# Mutating an antibody Fv against the urokinase plasminogen activator surface receptor

The target is a UPAR/Ly6 domain of the urokinase plasminogen activator surface receptor from Chlorocebus aethiops.

Target sequence: LRCMQCKSNGDCRVEECALGQDLCRTTIVRMWEEGEELELVEKSCTHSEKTNRTMSYRTGLKITSLTEVVCGLDLCNQGNSGRAVTFSRSRY

Starting Fv, numbered sequentially along each chain: VH: QVQLVQSGAEVKKPGASVKVSCKAFGYTFTDSNIHWVRQAPGQGLEWVGWIDTGNGDTNYAQKFQGRVTMTRDTSISTAYMELSRLRSDDTAVYYCARGGRSPPIFRIWGQGTMVTVSS VL: DIQMTQSPSSVSASVGDRVTIACRASESVFYLLNWYQQRPGKAPQLLIYAASKLQSGVPSRFSGSGSGTDFTLTINSLQPEDFATYYCQQDLLLPYTFGGGTKLEIK

Here is the predicted structure of the unmutated complex.
Amino acid sequence: LRCMQCKSNGDCRVEECALGQDLCRTTIVRMWEEGEELELVEKSCTHSEKTNRTMSYRTGLKITSLTEVVCGLDLCNQGNSGRAVTFSRSRY
Amino acid sequence: QVQLVQSGAEVKKPGASVKVSCKAFGYTFTDSNIHWVRQAPGQGLEWVGWIDTGNGDTNYAQKFQGRVTMTRDTSISTAYMELSRLRSDDTAVYYCARGGRSPPIFRIWGQGTMVTVSS
Amino acid sequence: DIQMTQSPSSVSASVGDRVTIACRASESVFYLLNWYQQRPGKAPQLLIYAASKLQSGVPSRFSGSGSGTDFTLTINSLQPEDFATYYCQQDLLLPYTFGGGTKLEIK
């Protein structure tokens, strides 16, 4: 199985998965604090037991959300991701 | 001169409860979270939970859920952690720490409170 | 829970040596990794945050690197005050978790 391997800085390469890694992942973390948003995206091979997940929580003034999607076809984690999303502040 | 000052050491029997205090100095107490971290003798660090000192919201690590209660008294800038139904493996130094804005970076720590649980 | 594994668990070194401490996360924590120093009998102190950023007042002989799952703390030219235990900590997901520590001892 081949997957895209992408670091959060946008550097990508094709990765040959190791034995026991039968899925590709895309993991997106969004962090919101004081009206600023940061989006981090990583892609890689991952273990066969991984499943899709979404979670979010608050710590002080920060909100963190994580979305992870897995797929089992060759290079299936290609596509549009890893771009920073800028939010306008909602208060005046 | 930001600091956190904790209450003194405690010796308890199994089954009892302990309440540790953490008094804040040098900053507006309600502007940040207080986290609690423990360290058993000769062991590493373990996150227990946090309290939002402004609104009183809490989040506890699952292993302490049902045994820990975190509170605060904003009139004296003091956070509290109470741990009930103590066991010998609760013997540890308990630290309070001021969480950073984001991510929760523990820049300011209390001096630690030794809690000993023995028969 | 994200498990944090440090290696080595201890290291003996001399003043002036270069020491490297590794930290591995069981899943990616991106850049959300901190390093703490704990001297015997003292509370931990922050050294490095966001994998590589030096906390104010920390000497430049300390540096951090890595992202994702593999991280390194490096101490160049050890000083006597550097003999302590070092912990990594992820702050991406609750519960926040620490590595098991690396004790740095004088040779």

Every structure and binding outcome described here comes from computational prediction, and none has been measured.

## VH N33H/VL Y31I

With VH N33H/VL Y31I, predicted binding drops far below that of the starting design, which is the first incumbent. In that design, VH Asn33 in CDR-H1 only grazes target Thr59 and Gly60, while VL Tyr31 in CDR-L1 rests against target Leu40.

The mutant cannot be placed on the target with confidence, so its contacts are unknown. Histidine may crowd the target loop, or the branched isoleucine may cover Leu40 less well than a flat ring, but the two effects cannot be separated. Neither mutation is kept.

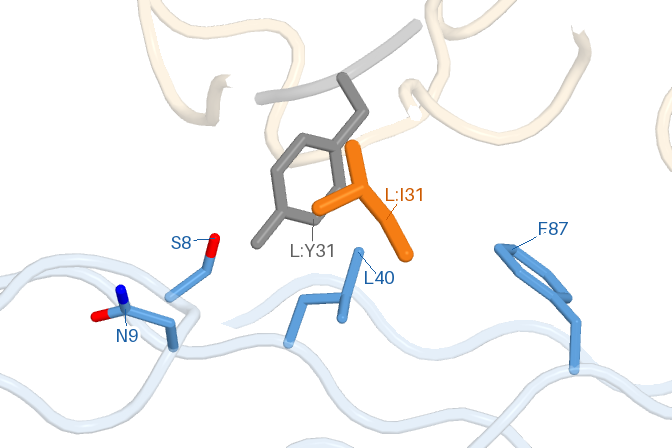
VL Y31I with target Ser8, Asn9, Leu40 and Phe87, showing the old side chain in gray, the new one in orange and the target residues in blue. Here and below, any dashes link polar atoms that lie close in one sampled model; only those that persist from model to model count as bonds in the text.

## VL L92F

The modelled interaction of the VL L92F mutant is far weaker than the incumbent's. VL Leu92 in CDR-L3 lies against target Val29 and makes a backbone hydrogen bond to target Tyr57. With phenylalanine, no reliable pose emerges.

Both side chains are hydrophobic, which points to shape as the problem: a larger, rigid ring may not fit beside Val29 without displacing the backbone. Leucine stays.

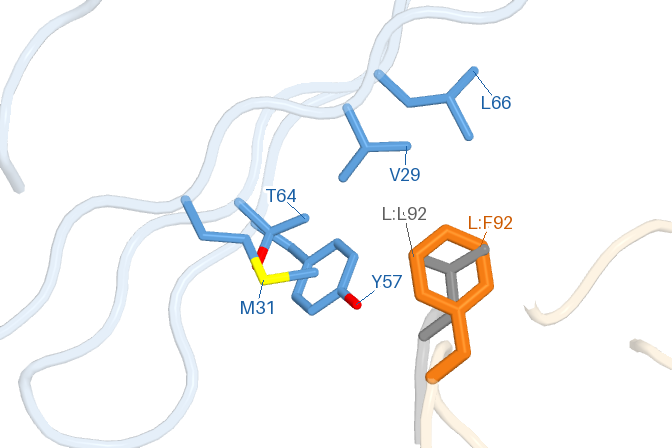
VL L92F with target Val29, Met31, Tyr57, Thr64 and Leu66.

## VL E27W

Following VL E27W, the Fv is predicted to bind much more weakly than the incumbent. VL Glu27 in CDR-L1 forms salt bridges with target Lys50 and Arg53, whereas the mutant has no dependable pose.

Tryptophan cannot balance those positive charges, so loss of the carboxylate is a likely cause, although added bulk may also contribute. Glutamate is retained.

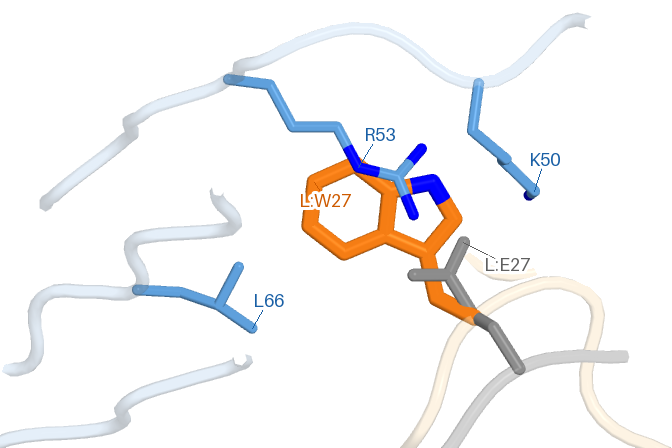
VL E27W with target Lys50, Arg53 and Leu66.

## VH S102N

The Fv bearing VH S102N is expected to engage the target about as tightly as the incumbent does. VH Ser102 in CDR-H3 contacts target Glu33 and Lys62 and makes a backbone hydrogen bond to Glu33. Asparagine instead sits against target Met31 and Lys62.

Its neighbour VH Arg101 gains contact with target Glu33 and a backbone hydrogen bond to Lys62, but loses its salt bridge to Glu34. VH Asp52 also loses its salt bridge to target Arg58, and VL Leu93 leaves target Leu66. These exchanges appear to cancel, and the incumbent stands.

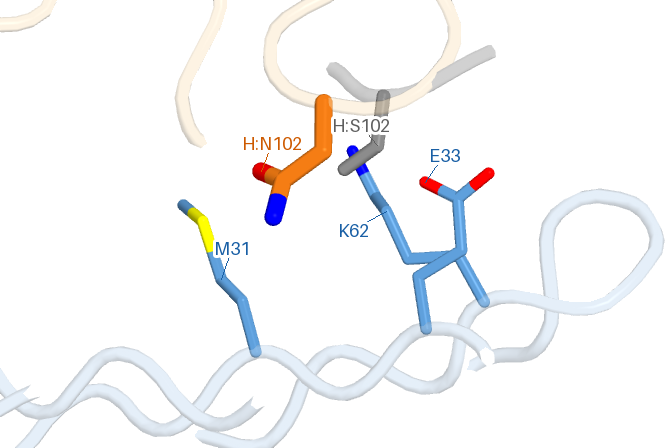
VH S102N with target Met31, Glu33 and Lys62.

## VH P103S/VL Y96F

The computed outcome of VH P103S/VL Y96F is an improvement in binding over the incumbent. VH Pro103 in CDR-H3 just brushes target Lys62, and the serine replacing it has no consistent contact. VL Tyr96 in CDR-L3 lies against target Thr59 and hydrogen-bonds to it. Phenylalanine gives up that bond but contacts both Thr59 and target Tyr57.

Removing the hydroxyl may let the ring settle against an aromatic partner, while removing proline may relax CDR-H3. Either could explain the gain. Both mutations are carried forward in the new incumbent.

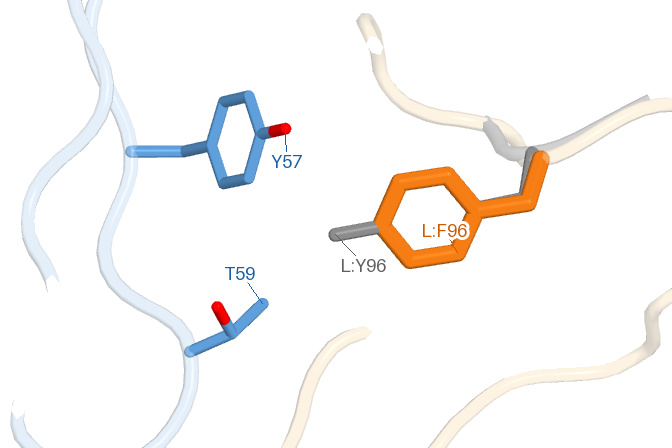
VL Y96F with target Tyr57 and Thr59.

## VL F30K

For the VL F30K mutant, the predicted result is a large loss of binding relative to the incumbent. VL Phe30 in CDR-L1 spreads across target Thr27, Val29, Leu40, Val41 and Glu42, all in strands. The lysine mutant yields no trustworthy pose.

A nearby glutamate might seem to invite a positive charge, but much of this patch is nonpolar. A flexible, charged side chain probably cannot replace the broad face of the ring. Phenylalanine stays.

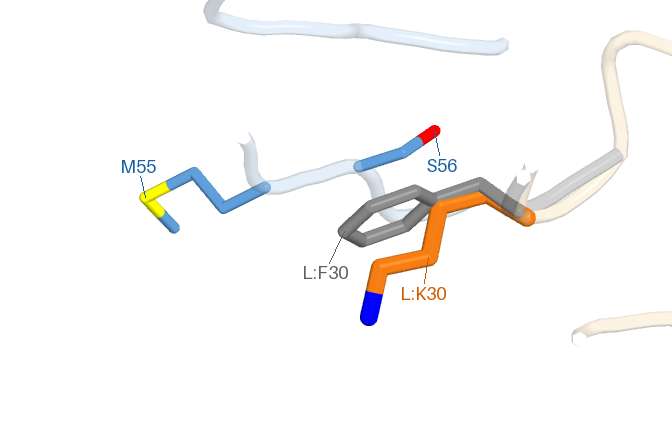
VL F30K with target Met55 and Ser56, with the previous binder superimposed on the new pose.

## VH R101N

Given VH R101N, predicted binding stays about level with the incumbent's. VH Arg101 in CDR-H3 forms a salt bridge with target Glu34, whereas asparagine only skims target Thr59 and Gly60. Elsewhere, VH Trp50 gains contact with target Tyr57.

The salt bridge may be worth little, as is common for charges on exposed loops, or the new aromatic contact may compensate. The incumbent keeps its arginine.

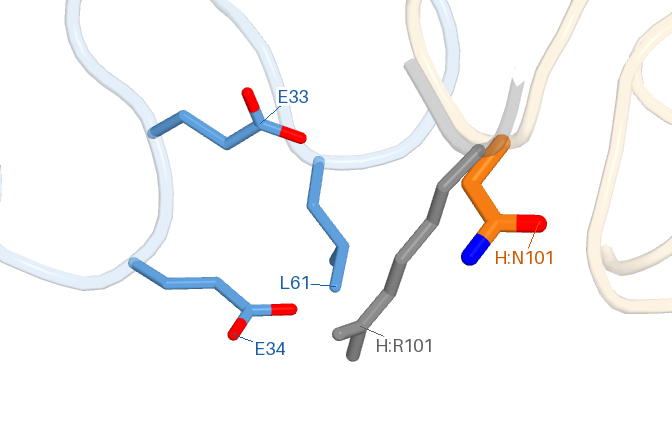
VH R101N with target Glu33, Glu34 and Leu61.

## VH G99N

The modelled interaction of the VH G99N mutant gains a little strength over the incumbent. VH Gly99 in CDR-H3 has no stable target contact, and asparagine only just reaches target Thr59 and Gly60.

More changes around it. VH Arg101 gains a backbone-to-backbone hydrogen bond with target Leu61, VH Pro104 meets target Thr59, and VL Leu92 meets target Leu66, while VH Ser102 loses contact with target Lys62. Replacing a flexible glycine may favor a loop shape that fits somewhat better. The mutant becomes the incumbent.

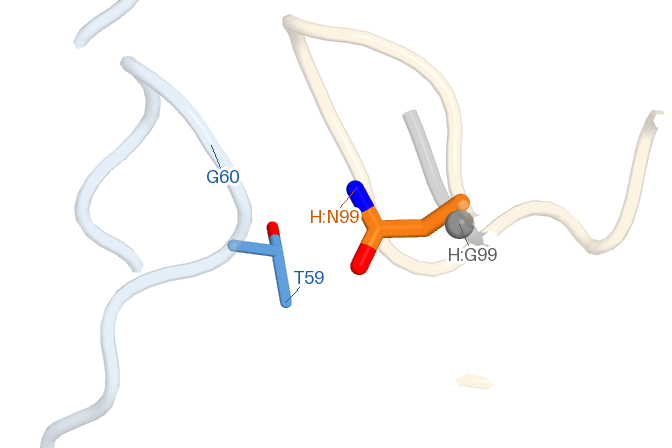
VH G99N with target Thr59 and Gly60, with the previous binder superimposed on the new pose.

## VL L94F

Following VL L94F, the Fv is predicted to bind more weakly than the incumbent. VL Leu94 in CDR-L3 touches both target Met55 and Tyr57, but phenylalanine keeps only Tyr57.

VH contacts also shift. VH Asn33 gains a hydrogen bond to the backbone of target Gly60, and VH Arg101 trades its backbone bond with target Leu61 for packing and a salt bridge with target Glu33. VH Ser102 leaves that glutamate, and VH Pro104 leaves target Thr59. The loss may reflect the missing Met55 contact or this wider rearrangement. The mutation is dropped.

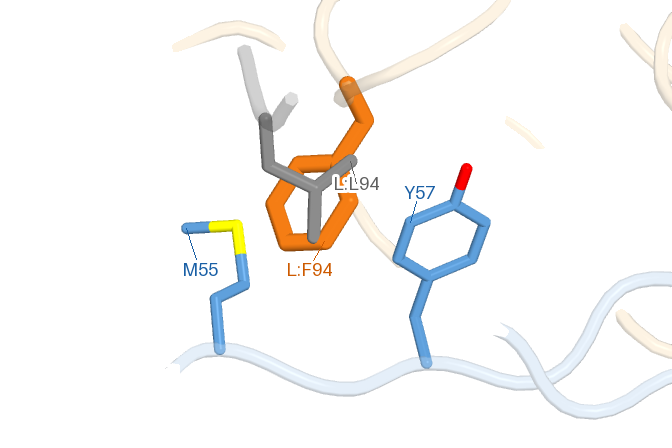
VL L94F with target Met55 and Tyr57.

## VL L94Y

The Fv bearing VL L94Y is expected to hold the target about as tightly as the incumbent does. Like leucine, tyrosine contacts both target Met55 and Tyr57. In addition, VH Asn33 hydrogen-bonds to the backbone of target Gly60, VH Trp50 meets target Arg58, and VH Ser102 makes a backbone hydrogen bond to target Thr59.

A ring evidently can fit here, so bulk alone is unlikely to explain the phenylalanine result. Covering both Met55 and Tyr57 may matter more. Why the added contacts bring no gain is unclear, and leucine stays.

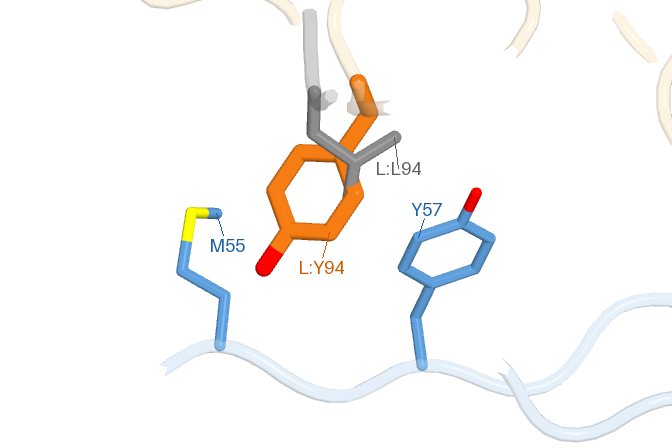
VL L94Y with target Met55 and Tyr57.

## VH T53A/VL L94E

The computed outcome of VH T53A/VL L94E is a large loss of binding against the incumbent. VH position 53 in CDR-H2 makes no consistent target contact as either threonine or alanine. At VL position 94, glutamate abandons leucine's contacts with target Met55 and Tyr57.

VL Tyr31 and Leu32 also part from target Leu40 and Met31, respectively, and VH Arg101 loses its backbone bond with target Leu61. In exchange, VH Asp57 forms a salt bridge with target Arg58, and VH Ser102 engages target Thr59 and Lys62. A charge facing a hydrophobic patch is the likelier cause of the loss, although neither mutation is tested alone. Both are discarded.

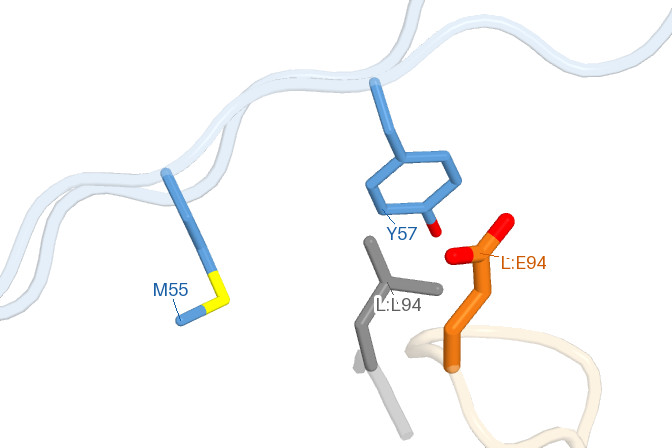
VL L94E with target Met55 and Tyr57.

## VL E27T

For the VL E27T mutant, the predicted result is far weaker binding than the incumbent's. VL Glu27 forms salt bridges with target Lys50 and Arg53, although it also lies near the like charge of target Glu68. Threonine scarcely reaches the two basic residues, and VL Phe30 loses contact with target Val41.

Small threonine and bulky tryptophan both fare badly here, which suggests that the missing negative charge matters more than size. Glutamate is retained.

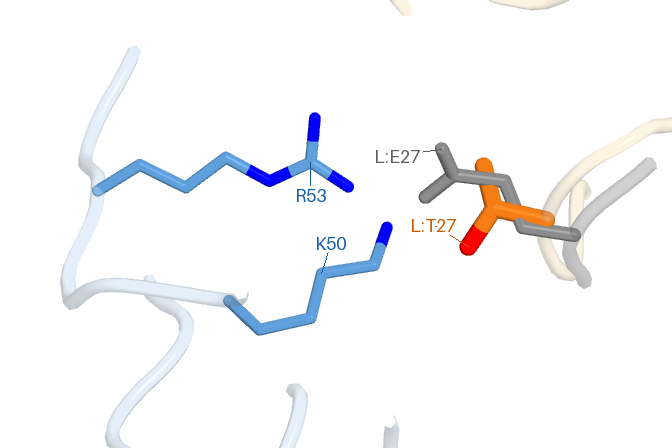
VL E27T with target Lys50 and Arg53.

## VH P104S

With VH P104S, predicted binding rises above the incumbent's. Proline and serine at this CDR-H3 position both rest against target Thr59, so the differences lie elsewhere in the loop. VH Asn99 now packs against Thr59, and VH Ser102 shifts its contact from target Glu33 to Glu34, with which it also forms a hydrogen bond.

Proline restricts the backbone, and serine may free the loop to place its other residues better. The mutant becomes the incumbent.

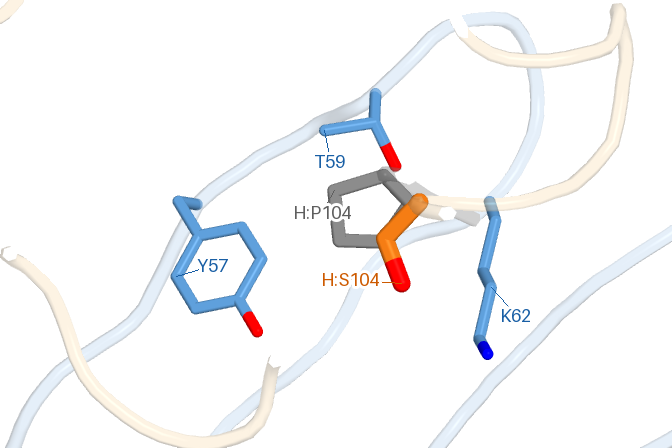
VH P104S with target Tyr57, Thr59 and Lys62.

## VH S32G

The modelled interaction of the VH S32G mutant keeps roughly the strength of the incumbent. Serine and glycine at this CDR-H1 position both make only glancing contact with target Gly60.

VH Ser104 gains a hydrogen bond to target Lys62, while VH Asn99 loses its packing against target Thr59 and VH Ser102 its hydrogen bond to target Glu34. The side chain at VH position 32 seems to contribute little, and the mutation is not kept.

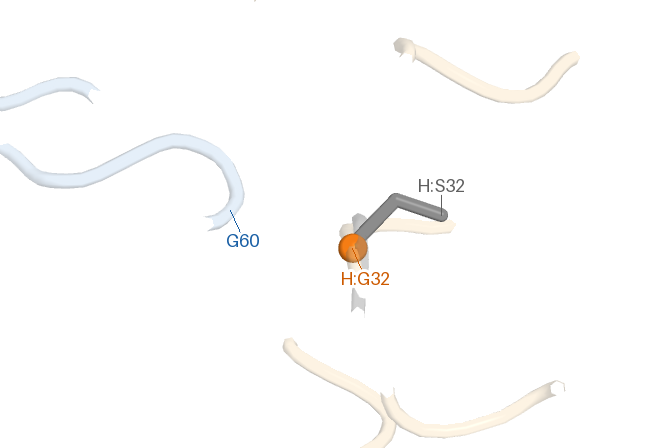
VH S32G with target Gly60.

## VH G99N/P103S/P104S with VL Y96F

The best design of the series carries VH G99N/P103S/P104S and VL Y96F. It is predicted to bind far better than the starting Fv, and its interface is modelled with confidence.

Final sequence: VH: QVQLVQSGAEVKKPGASVKVSCKAFGYTFTDSNIHWVRQAPGQGLEWVGWIDTGNGDTNYAQKFQGRVTMTRDTSISTAYMELSRLRSDDTAVYYCARNGRSSSIFRIWGQGTMVTVSS VL: DIQMTQSPSSVSASVGDRVTIACRASESVFYLLNWYQQRPGKAPQLLIYAASKLQSGVPSRFSGSGSGTDFTLTINSLQPEDFATYYCQQDLLLPFTFGGGTKLEIK

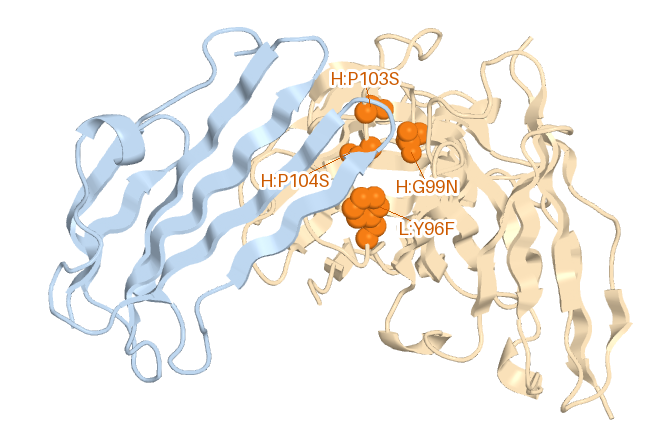
The whole final complex, with the target in pale blue, the Fv in pale orange and the side chains that differ from the start as orange spheres.

## What this target wants from a binder

The predictions favor hydrophobic VL side chains fitted against the target's strands. VL Phe30 supplies an aromatic face for the patch around target Val29 and Leu40, flanked by VL Tyr31 on target Leu38 and Leu40. VL Leu92, Leu93 and Leu94 together cover target Val29, Met55, Tyr57 and Leu66, and VL Phe96 adds a ring against Tyr57. Alongside this surface, they favor an acidic VL Glu27 paired with target Lys50 and Arg53.

In VH, the predictions favor small polar residues in CDR-H3 around target Thr59: Asn99, Ser104 and Ser103, the last assessed only together with VL Phe96. Their benefit may lie mainly in loop shape. VH Asn33 and Trp50 also meet Thr59, while VH positions 32, 101 and 102 tolerate the substitutions tried.

The predictions argue against removing the charge at VL position 27, placing lysine at VL position 30, enlarging VL Leu92 to phenylalanine, or combining VH N33H with VL Y31I. At VL position 94 they favor leucine or tyrosine, which span target Met55 and Tyr57, over phenylalanine and probably over an acidic side chain.